The target is a TOBE domain-containing protein from Streptomyces radicis.

Target sequence: MSYGVARTGNGWHITALNGVGVGQLVLDDRIRLRVGSHEIELRPPGAELVEGAVEGAGEGAAVAVELGMAPGLLRRVVAGVRVLDEGVLRVGFADGARLAAPSAAERVAWSLAVRGTAFFAPRPGGGLTVRLLN

Starting minibinder: QEDILEELLKRYGKKIYLHPDEDGDGPTFIAYVTYKKGGRIKRKILRLEPTDKTKFKNLKFEIEEL

Predicted structure:
């Protein structure tokens, strides 16, 4: 996969973050996940995490990604990232958890910075802004 | 006390940098909190240890200033 970012039929498949853990959070009115040199920014509300199946517990319910649960994202290893043309971010983690962030009608609800390669953000109201570097 | 991270943001400043505590057992974290005092930017380093390690929603922490 050249440069870790590839167009698909309905969006983008980002492999540049795969195998890298969430090593730092930067918390204010936003939740920024630093994944190596890359960054996922979430601006609550909207994003949700679904825990993967755990023996004896089953799959968890969706949990809003807000300040109170954000520390639970530390150390999780990214297994896959997809960005859809309608402005949806999806992140799969190696432990089976899944994060999803939808677009919002009147604000930018998330962004993804792939250091040195690309920047993605939803357009308020639907659609996707993509800036490829080089 | 429902959310210590909100209290820290209110008390100390606008931004918290949170890292895993590489020397701790389980989900222990190091928080760097910046704030202004007398016009200078200052920083506190806090160790946060969850009081209930079986919960991953609305975590509560014990705080140790380093």
């Amino acid at each position: 996969m050249s440069y870790g970012v590839a167009r698909t039929g309905n969006g983008w498949h980002i492999t540049a973050l795969n195998g890298v853990g969430v090593g730092q959070l930067v918390l204010d009115d936003r939740i920024r996940l630093r994944v190596g040199s890359h960054e996922i920014e979430l601006r609550p509300p909207g994003a949700e995490l679904v825990e993967g199946a755990v023996e004896g517990a089953g799959e968890g319910a969706a949990v809003a990604v807000e300040l109170g649960m954000a520390p639970g994202l530390l150390r999780r290893v990214v297994a896959g990232v997809r960005v859809l043309d309608e402005g949806v971010l999806r992140v799969g983690f190696a432990d089976g958890a899944r994060l999803a962030a939808p677009s919002a009608a009147e604000r930018v609800a998330w962004s993804l910075a792939v250091r040195g390669t690309a920047f993605f953000a939803p357009r308020p109201g639907g659609g996707l802004t993509v800036r490829l570097l080089n | 006390q429902e959310d210590i991270l909100e209290e820290l943001l209110k008390r100390y400043g606008k931004k918290i940098y949170l890292h895993p505590d590489e020397d701790g057992d389980g989900p222990t974290f190091i928080a760097y909190v910046t704030y202004k005092k007398g016009g200078r930017i200052k920083r506190k380093i806090l160790r946060l240890e969850p009081t209930d390690k079986t919960k991953f929603k609305n975590l509560k922490f014990e705080i140790e200033e380093l």

All structures and changes in binding described here were computed, not measured.

## Mutant 1: positions 9 and 58

L9→P + N58→Q was predicted to weaken binding relative to the start. Binder L9, in helix 1, had rested against target D28 and L67, while loop residue N58 only grazed target G68. The mutant could not be placed reliably on the target. Proline may have disrupted the helix, since it lacks a backbone NH.

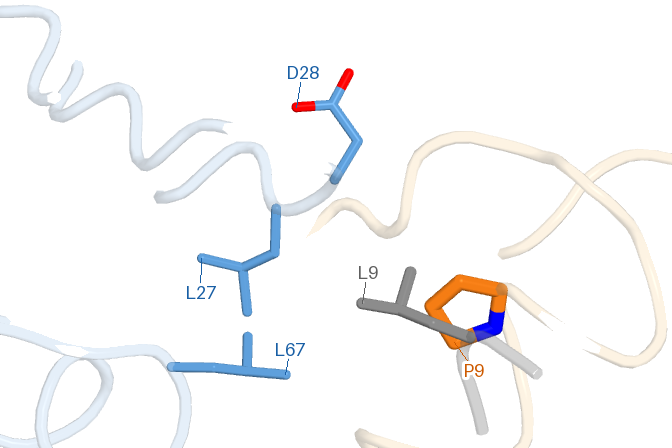
L9→P beside target L27, D28 and L67, with the old side chain gray, the new one orange and target residues blue. Here and below, any dashes link polar atoms that lie close in one sampled model; the text counts only contacts that most of the models share.

## Mutant 2: positions 9 and 16

L9→M + I16→Y was also predicted to be harmful. The backbone of binder I16, in strand 1, had hydrogen-bonded to that of target L27. Tyrosine can make the same bond, so side-chain fit was a likelier problem, but there was no dependable bound model to check.

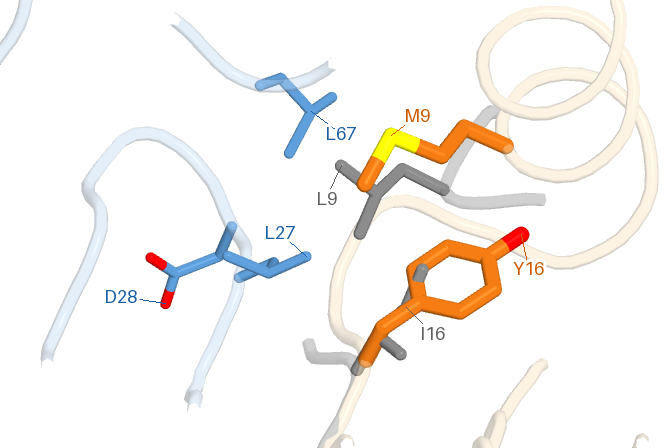
L9→M + I16→Y near target L27, D28 and L67.

## Mutant 3: positions 18 and 28

L18→M + T28→S was predicted to be helpful and became the best design so far. Methionine kept leucine's backbone bond to target L25 and its packing against L25, P71 and L74. Binder loop position 28 still only brushed target R75. Binder H19 lost its contacts with target Q24, and G26 its bond to target R75, so the contacts did not explain the gain.

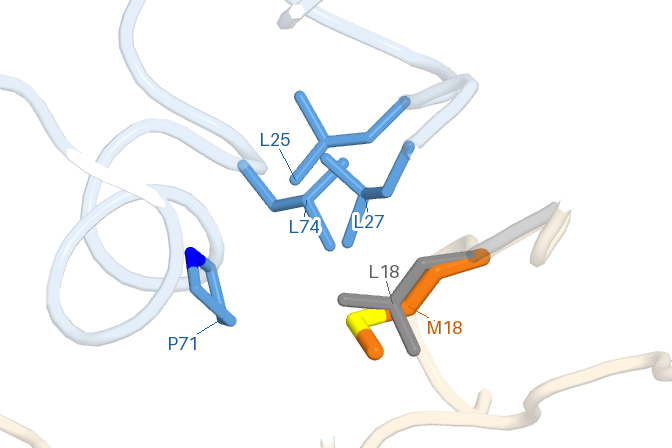
L18→M among target L25, L27, P71 and L74.

## Mutant 4: positions 15 and 29

K15→R + F29→I strengthened predicted binding, and both mutations were kept. On strand 1, arginine still lay against target V26 and near the like-charged R32, but added a salt bridge to target D28, perhaps helped by its longer reach. On strand 2, I29 preserved phenylalanine's contacts with target P71 and L74. The backbones of binder G26 and P27 also gained bonds to target R75, though some packing on target L67 and L74 was lost.

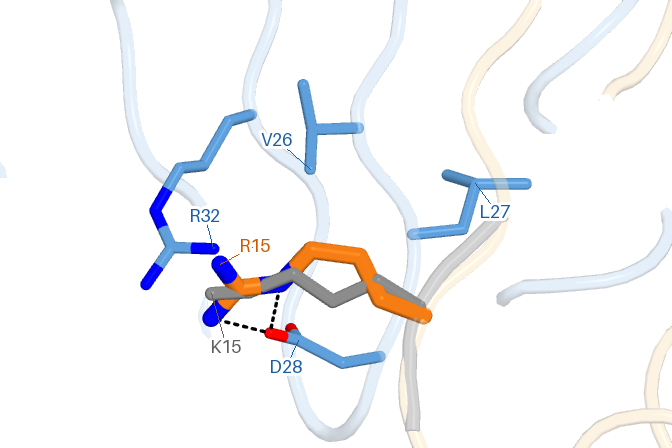
K15→R with target V26, L27, D28 and R32.

## Mutant 5: positions 3, 5, 6 and 18

D3→N + L5→I + E6→Y + M18→L was predicted to strengthen binding and became the best design so far. Binder N3 hydrogen-bonded to the backbone of target G68, where aspartate had held no stable contact. In helix 1, L5 had reached only target P71, whereas I5 also met L27, L67 and G68. Binder Y6 turned glutamate's glancing contacts into packing on target L67 and G68, plus another bond to the G68 backbone. Restoring L18 left that position's contacts unchanged.

Trading two acids for neutral groups and covering this largely nonpolar target helix probably helped, though no single mutation could be credited.

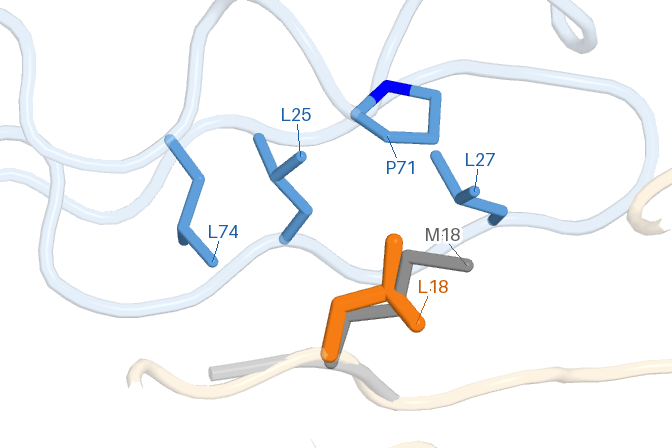
M18→L among target L25, L27, P71 and L74.

## Mutant 6: positions 14 and 16

K14→L + I16→T was predicted to be very harmful. Binder K14 had only skimmed target L27 and D28, while I16 belonged to the strand pairing. Threonine keeps isoleucine's branching but is smaller and more polar, which may have unsettled that strand. No reliable complex emerged.

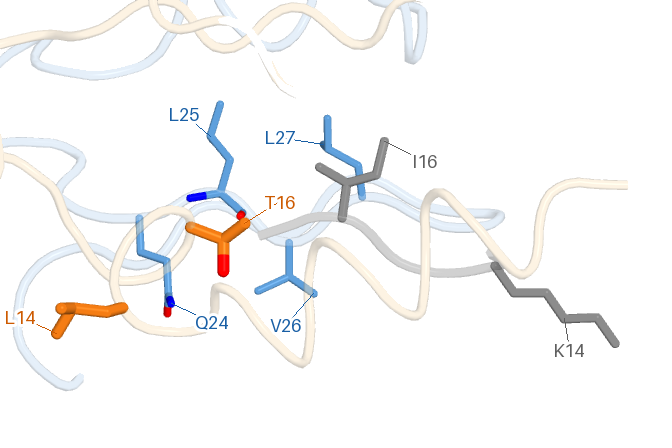
K14→L + I16→T laid onto the earlier design's pose, with target Q24, L25, V26 and L27.

## Mutant 7: positions 9 and 61

With L9→V + F61→Q, predicted binding fell sharply. Binder V9 actually packed more closely on target L27, D28 and L67 than leucine had. However, Q61, on strand 4, lost the ring's contact with target P71, and binder I5 came away from target L27, L67 and G68. Aromatic rings pack well on proline, and a polar amide was probably a poor substitute.

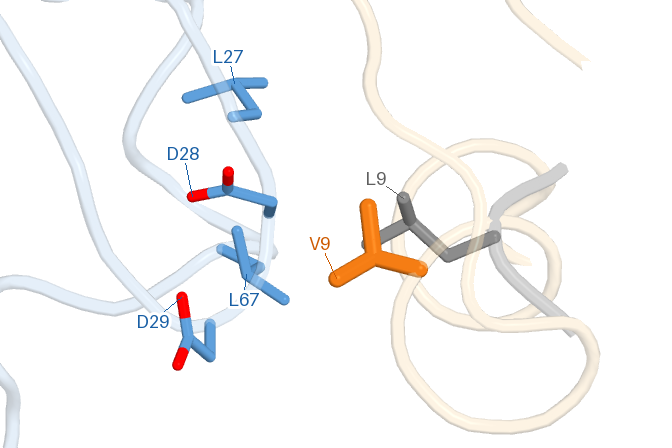
L9→V beside target L27, D28, D29 and L67.

## Mutant 8: positions 28, 56 and 61

S28→L + F56→L + F61→M was predicted to weaken binding greatly. Binder loop residue F56 had nestled among target L49, V63, V65, M69, G72 and L73, and F61 against target P71. Neither replacement held a lasting contact. Binder position 28 kept its backbone bond to target R75, making the two lost rings the likelier cause.

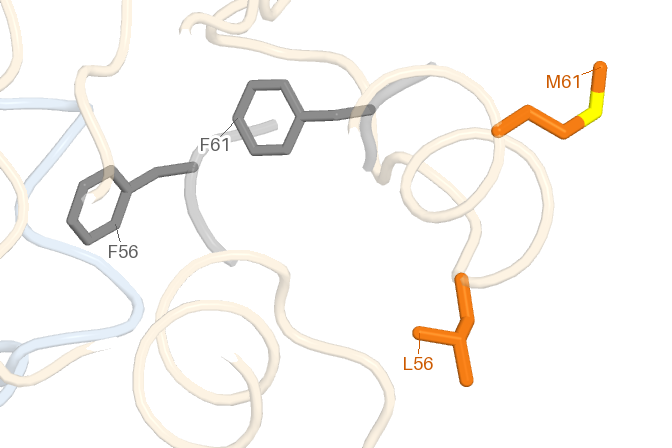
F56→L + F61→M, with the old binder laid onto the new pose.

## Mutant 9: positions 3, 6, 9 and 14

N3→R + Y6→F + L9→F + K14→A was predicted to be harmless but no improvement, and was not kept. Binder positions 3 and 6 lost their hydrogen bonds to target G68. Instead, F6 met target D29 and F9 met target D28 and D29, while A14 remained peripheral. The new packing may have offset the lost bonds.

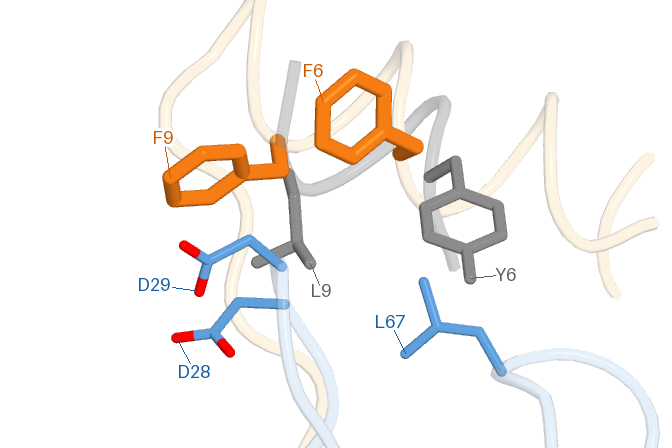
Y6→F + L9→F near target D28, D29 and L67, with the old binder laid onto the new pose.

## Mutant 10: positions 3, 15, 18 and 57

N3→I + R15→K + L18→F + K57→F came out as harmful in the prediction. Binder I3 lost the bond to target G68, and K15 the salt bridge to target D28. F18 kept the strand pairing but no longer reached target P71, and F57 loosened the contact with target V63. Any of these losses could have contributed.

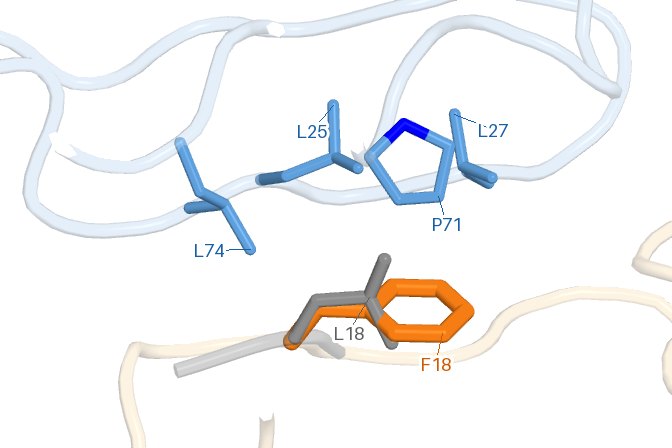
L18→F among target L25, L27, P71 and L74.

## Mutant 11: positions 5, 15 and 57

I5→D + R15→V + K57→I was predicted to be strongly harmful. Binder D5 kept none of isoleucine's packing, and neighbouring N3 and Y6 lost contacts with the target helix. V15 gave up the salt bridge to target D28, and I57 left target V63. A carboxylate facing leucines and proline is costly to strip of water, so position 5 was a plausible culprit.

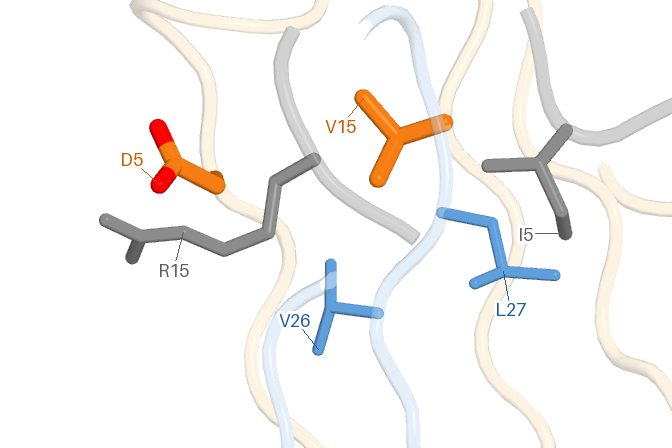
I5→D + R15→V with target V26 and L27, the old binder laid onto the new pose.

## Mutant 12: positions 19 and 27

H19→E + P27→S left predicted binding about the same and was not carried forward. Glutamate reproduced histidine's packing and hydrogen bond with target Q24, suggesting that the ring was dispensable. Binder S27 lost a backbone bond to target R75 at no evident net cost.

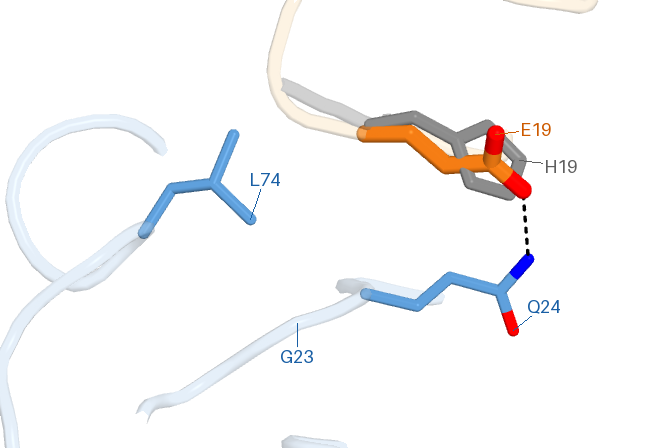
H19→E near target G23, Q24 and L74.

## Mutant 13: positions 6, 15 and 56

Y6→K + R15→E + F56→I was predicted to be neutral and was not adopted. Binder K6 traded the bond to target G68 for a salt bridge with target E66. E15 now faced a like charge in target D28 but paired with target R32, so this site apparently offered a partner for either charge. I56 retained much of phenylalanine's packing, losing target V65 and L73.

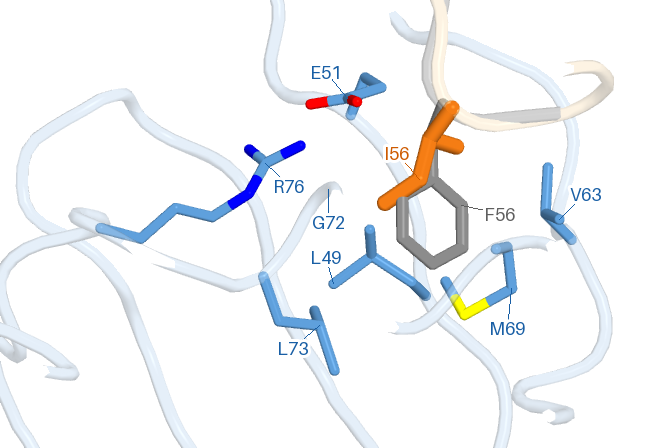
F56→I among target L49, E51, V63, M69, G72, L73 and R76.

## Mutant 14: positions 9 and 16

Weaker binding was predicted for L9→I + I16→L. Binder position 9 kept its light contacts, and position 16 its backbone bond to target L27. The only loss was the bond from binder Y6 to target G68. Altered branching may have nudged the binder helix, but the contacts explained little.

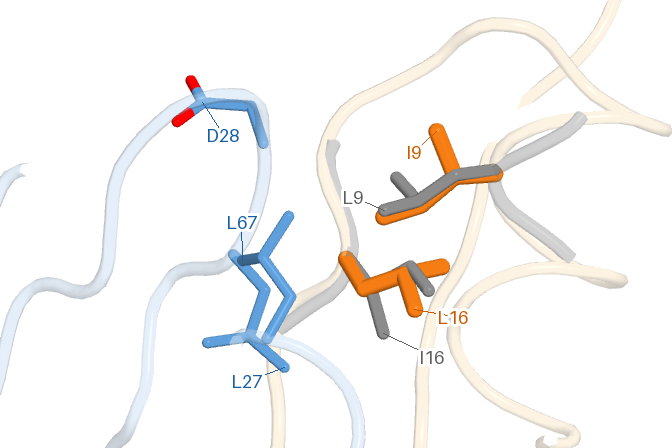
L9→I + I16→L near target L27, D28 and L67.

## Mutant 15: positions 15, 16 and 21

R15→A + I16→G + D21→G was predicted to weaken binding severely. Alanine removed the charge that had paired with target D28, and flexible glycine probably destabilized the strand beside target L27. Binder D21 had made only slight contact with target R75. The mutant's bound position remained uncertain.

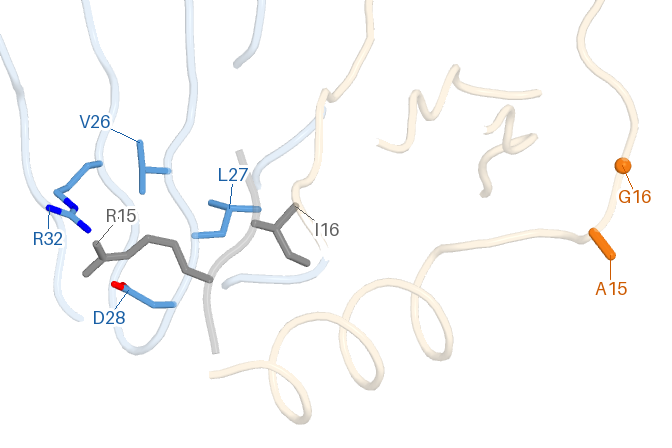
R15→A + I16→G laid onto the earlier design's pose, with target V26, L27, D28 and R32.

## Mutant 16: positions 17, 19 and 57

Y17→N + H19→T + K57→E was predicted to be helpful and became the best design so far. On strand 1, Y17 had leaned on target V26, whereas N17 hydrogen-bonded to target Q24. T19 kept histidine's packing on that glutamine but not its bond. Binder E57 stayed against target V63, and the backbone of binder D21 gained a bond to target R75. Smaller polar side chains may have let the strand and following loop settle better.

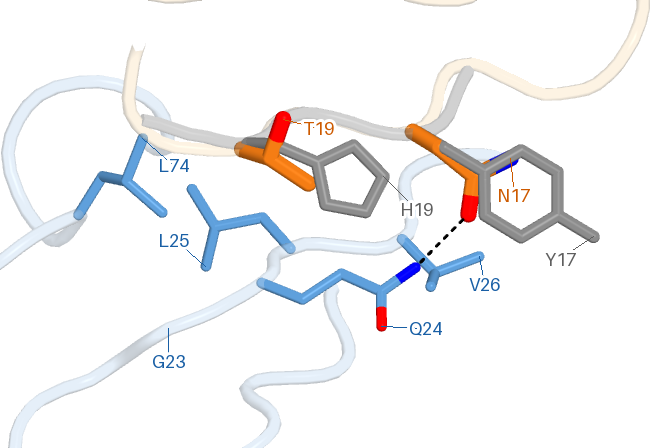
Y17→N + H19→T with target G23, Q24, L25, V26 and L74.

## Mutant 17: positions 6, 14, 16 and 61

Y6→M + K14→E + I16→N + F61→Y brought a large predicted loss of binding. The mutations removed the ring lying on target L67 and G68, put an acid near target D28, made binder position 16 polar, and added a hydroxyl to the ring facing target P71. Without a trustworthy complex, their effects could not be traced.

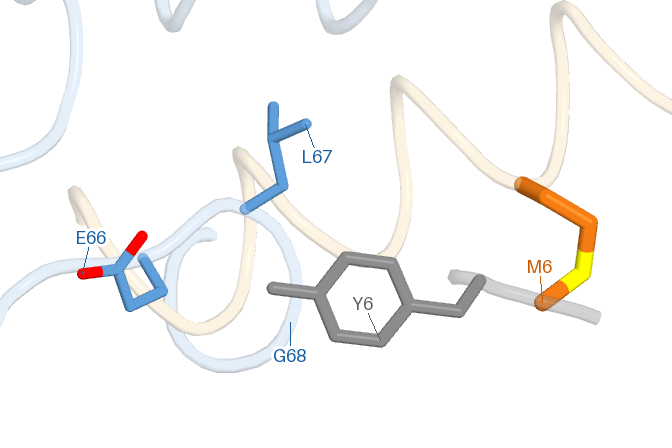
Y6→M laid onto the earlier design's pose, beside target E66, L67 and G68.

## Mutant 18: positions 15 and 57

R15→S + E57→V was predicted to be harmful. Serine, short and uncharged, lost both the packing on target V26 and the bridge to target D28. Binder V57 still met target V63, but neighbouring F56 lost target V63 and V65, and binder D21 its bond to target R75.

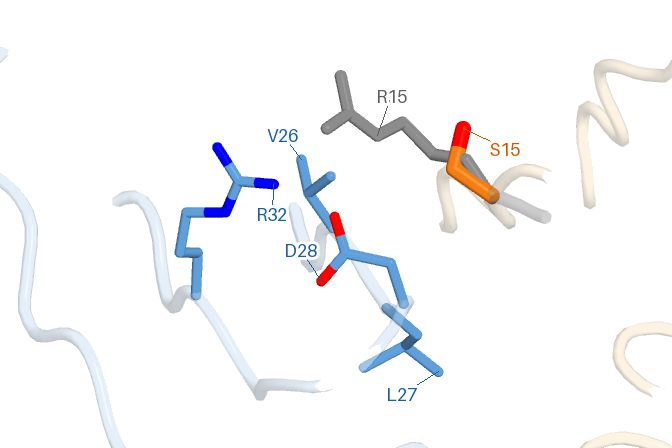
R15→S with target V26, L27, D28 and R32.

## The final design and what the target favors

The overall best was mutant 16, which built on mutants 3, 4 and 5. It carried D3→N + L5→I + E6→Y + K15→R + Y17→N + H19→T + T28→S + F29→I + K57→E and was predicted to bind far better than the start, with a confidently modelled interface.

Final sequence: QENIIYELLKRYGKRINLTPDEDGDGPSIIAYVTYKKGGRIKRKILRLEPTDKTKFENLKFEIEEL

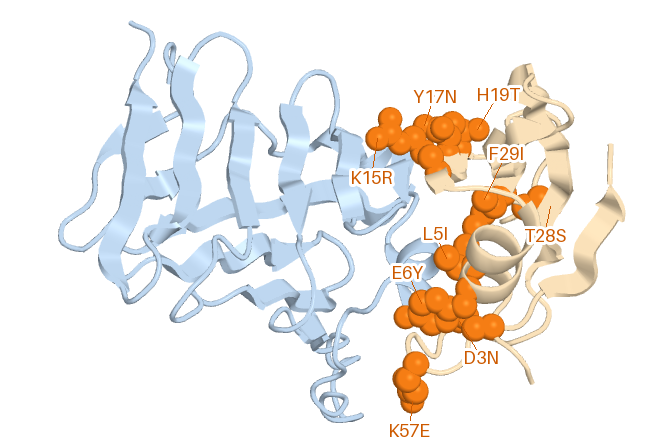
The final complex, with the target pale blue, the binder pale orange and side chains that differ from the start as orange spheres.

Mutations always came in groups, so preferences at single positions are inferences. The predictions favored a binder strand paired with target L25 and L27, carrying isoleucine at 16 and leucine or methionine at 18. They also favored small polar residues at 17 and 19 beside target Q24, and a long charged residue at 15 between target D28 and R32, where arginine was kept and glutamate tolerated. The following binder loop held target R75 through backbone bonds.

Around the target helix, the predictions favored nonpolar cover from binder I5, Y6, F56 and F61, with N3 and Y6 bonding to the backbone of target G68. Every mutant that replaced binder I16 or F61 was predicted to bind worse, even when the swap was conservative. Other choices to avoid in the binder were an acid at 5, proline at 9 and a short uncharged side chain at 15.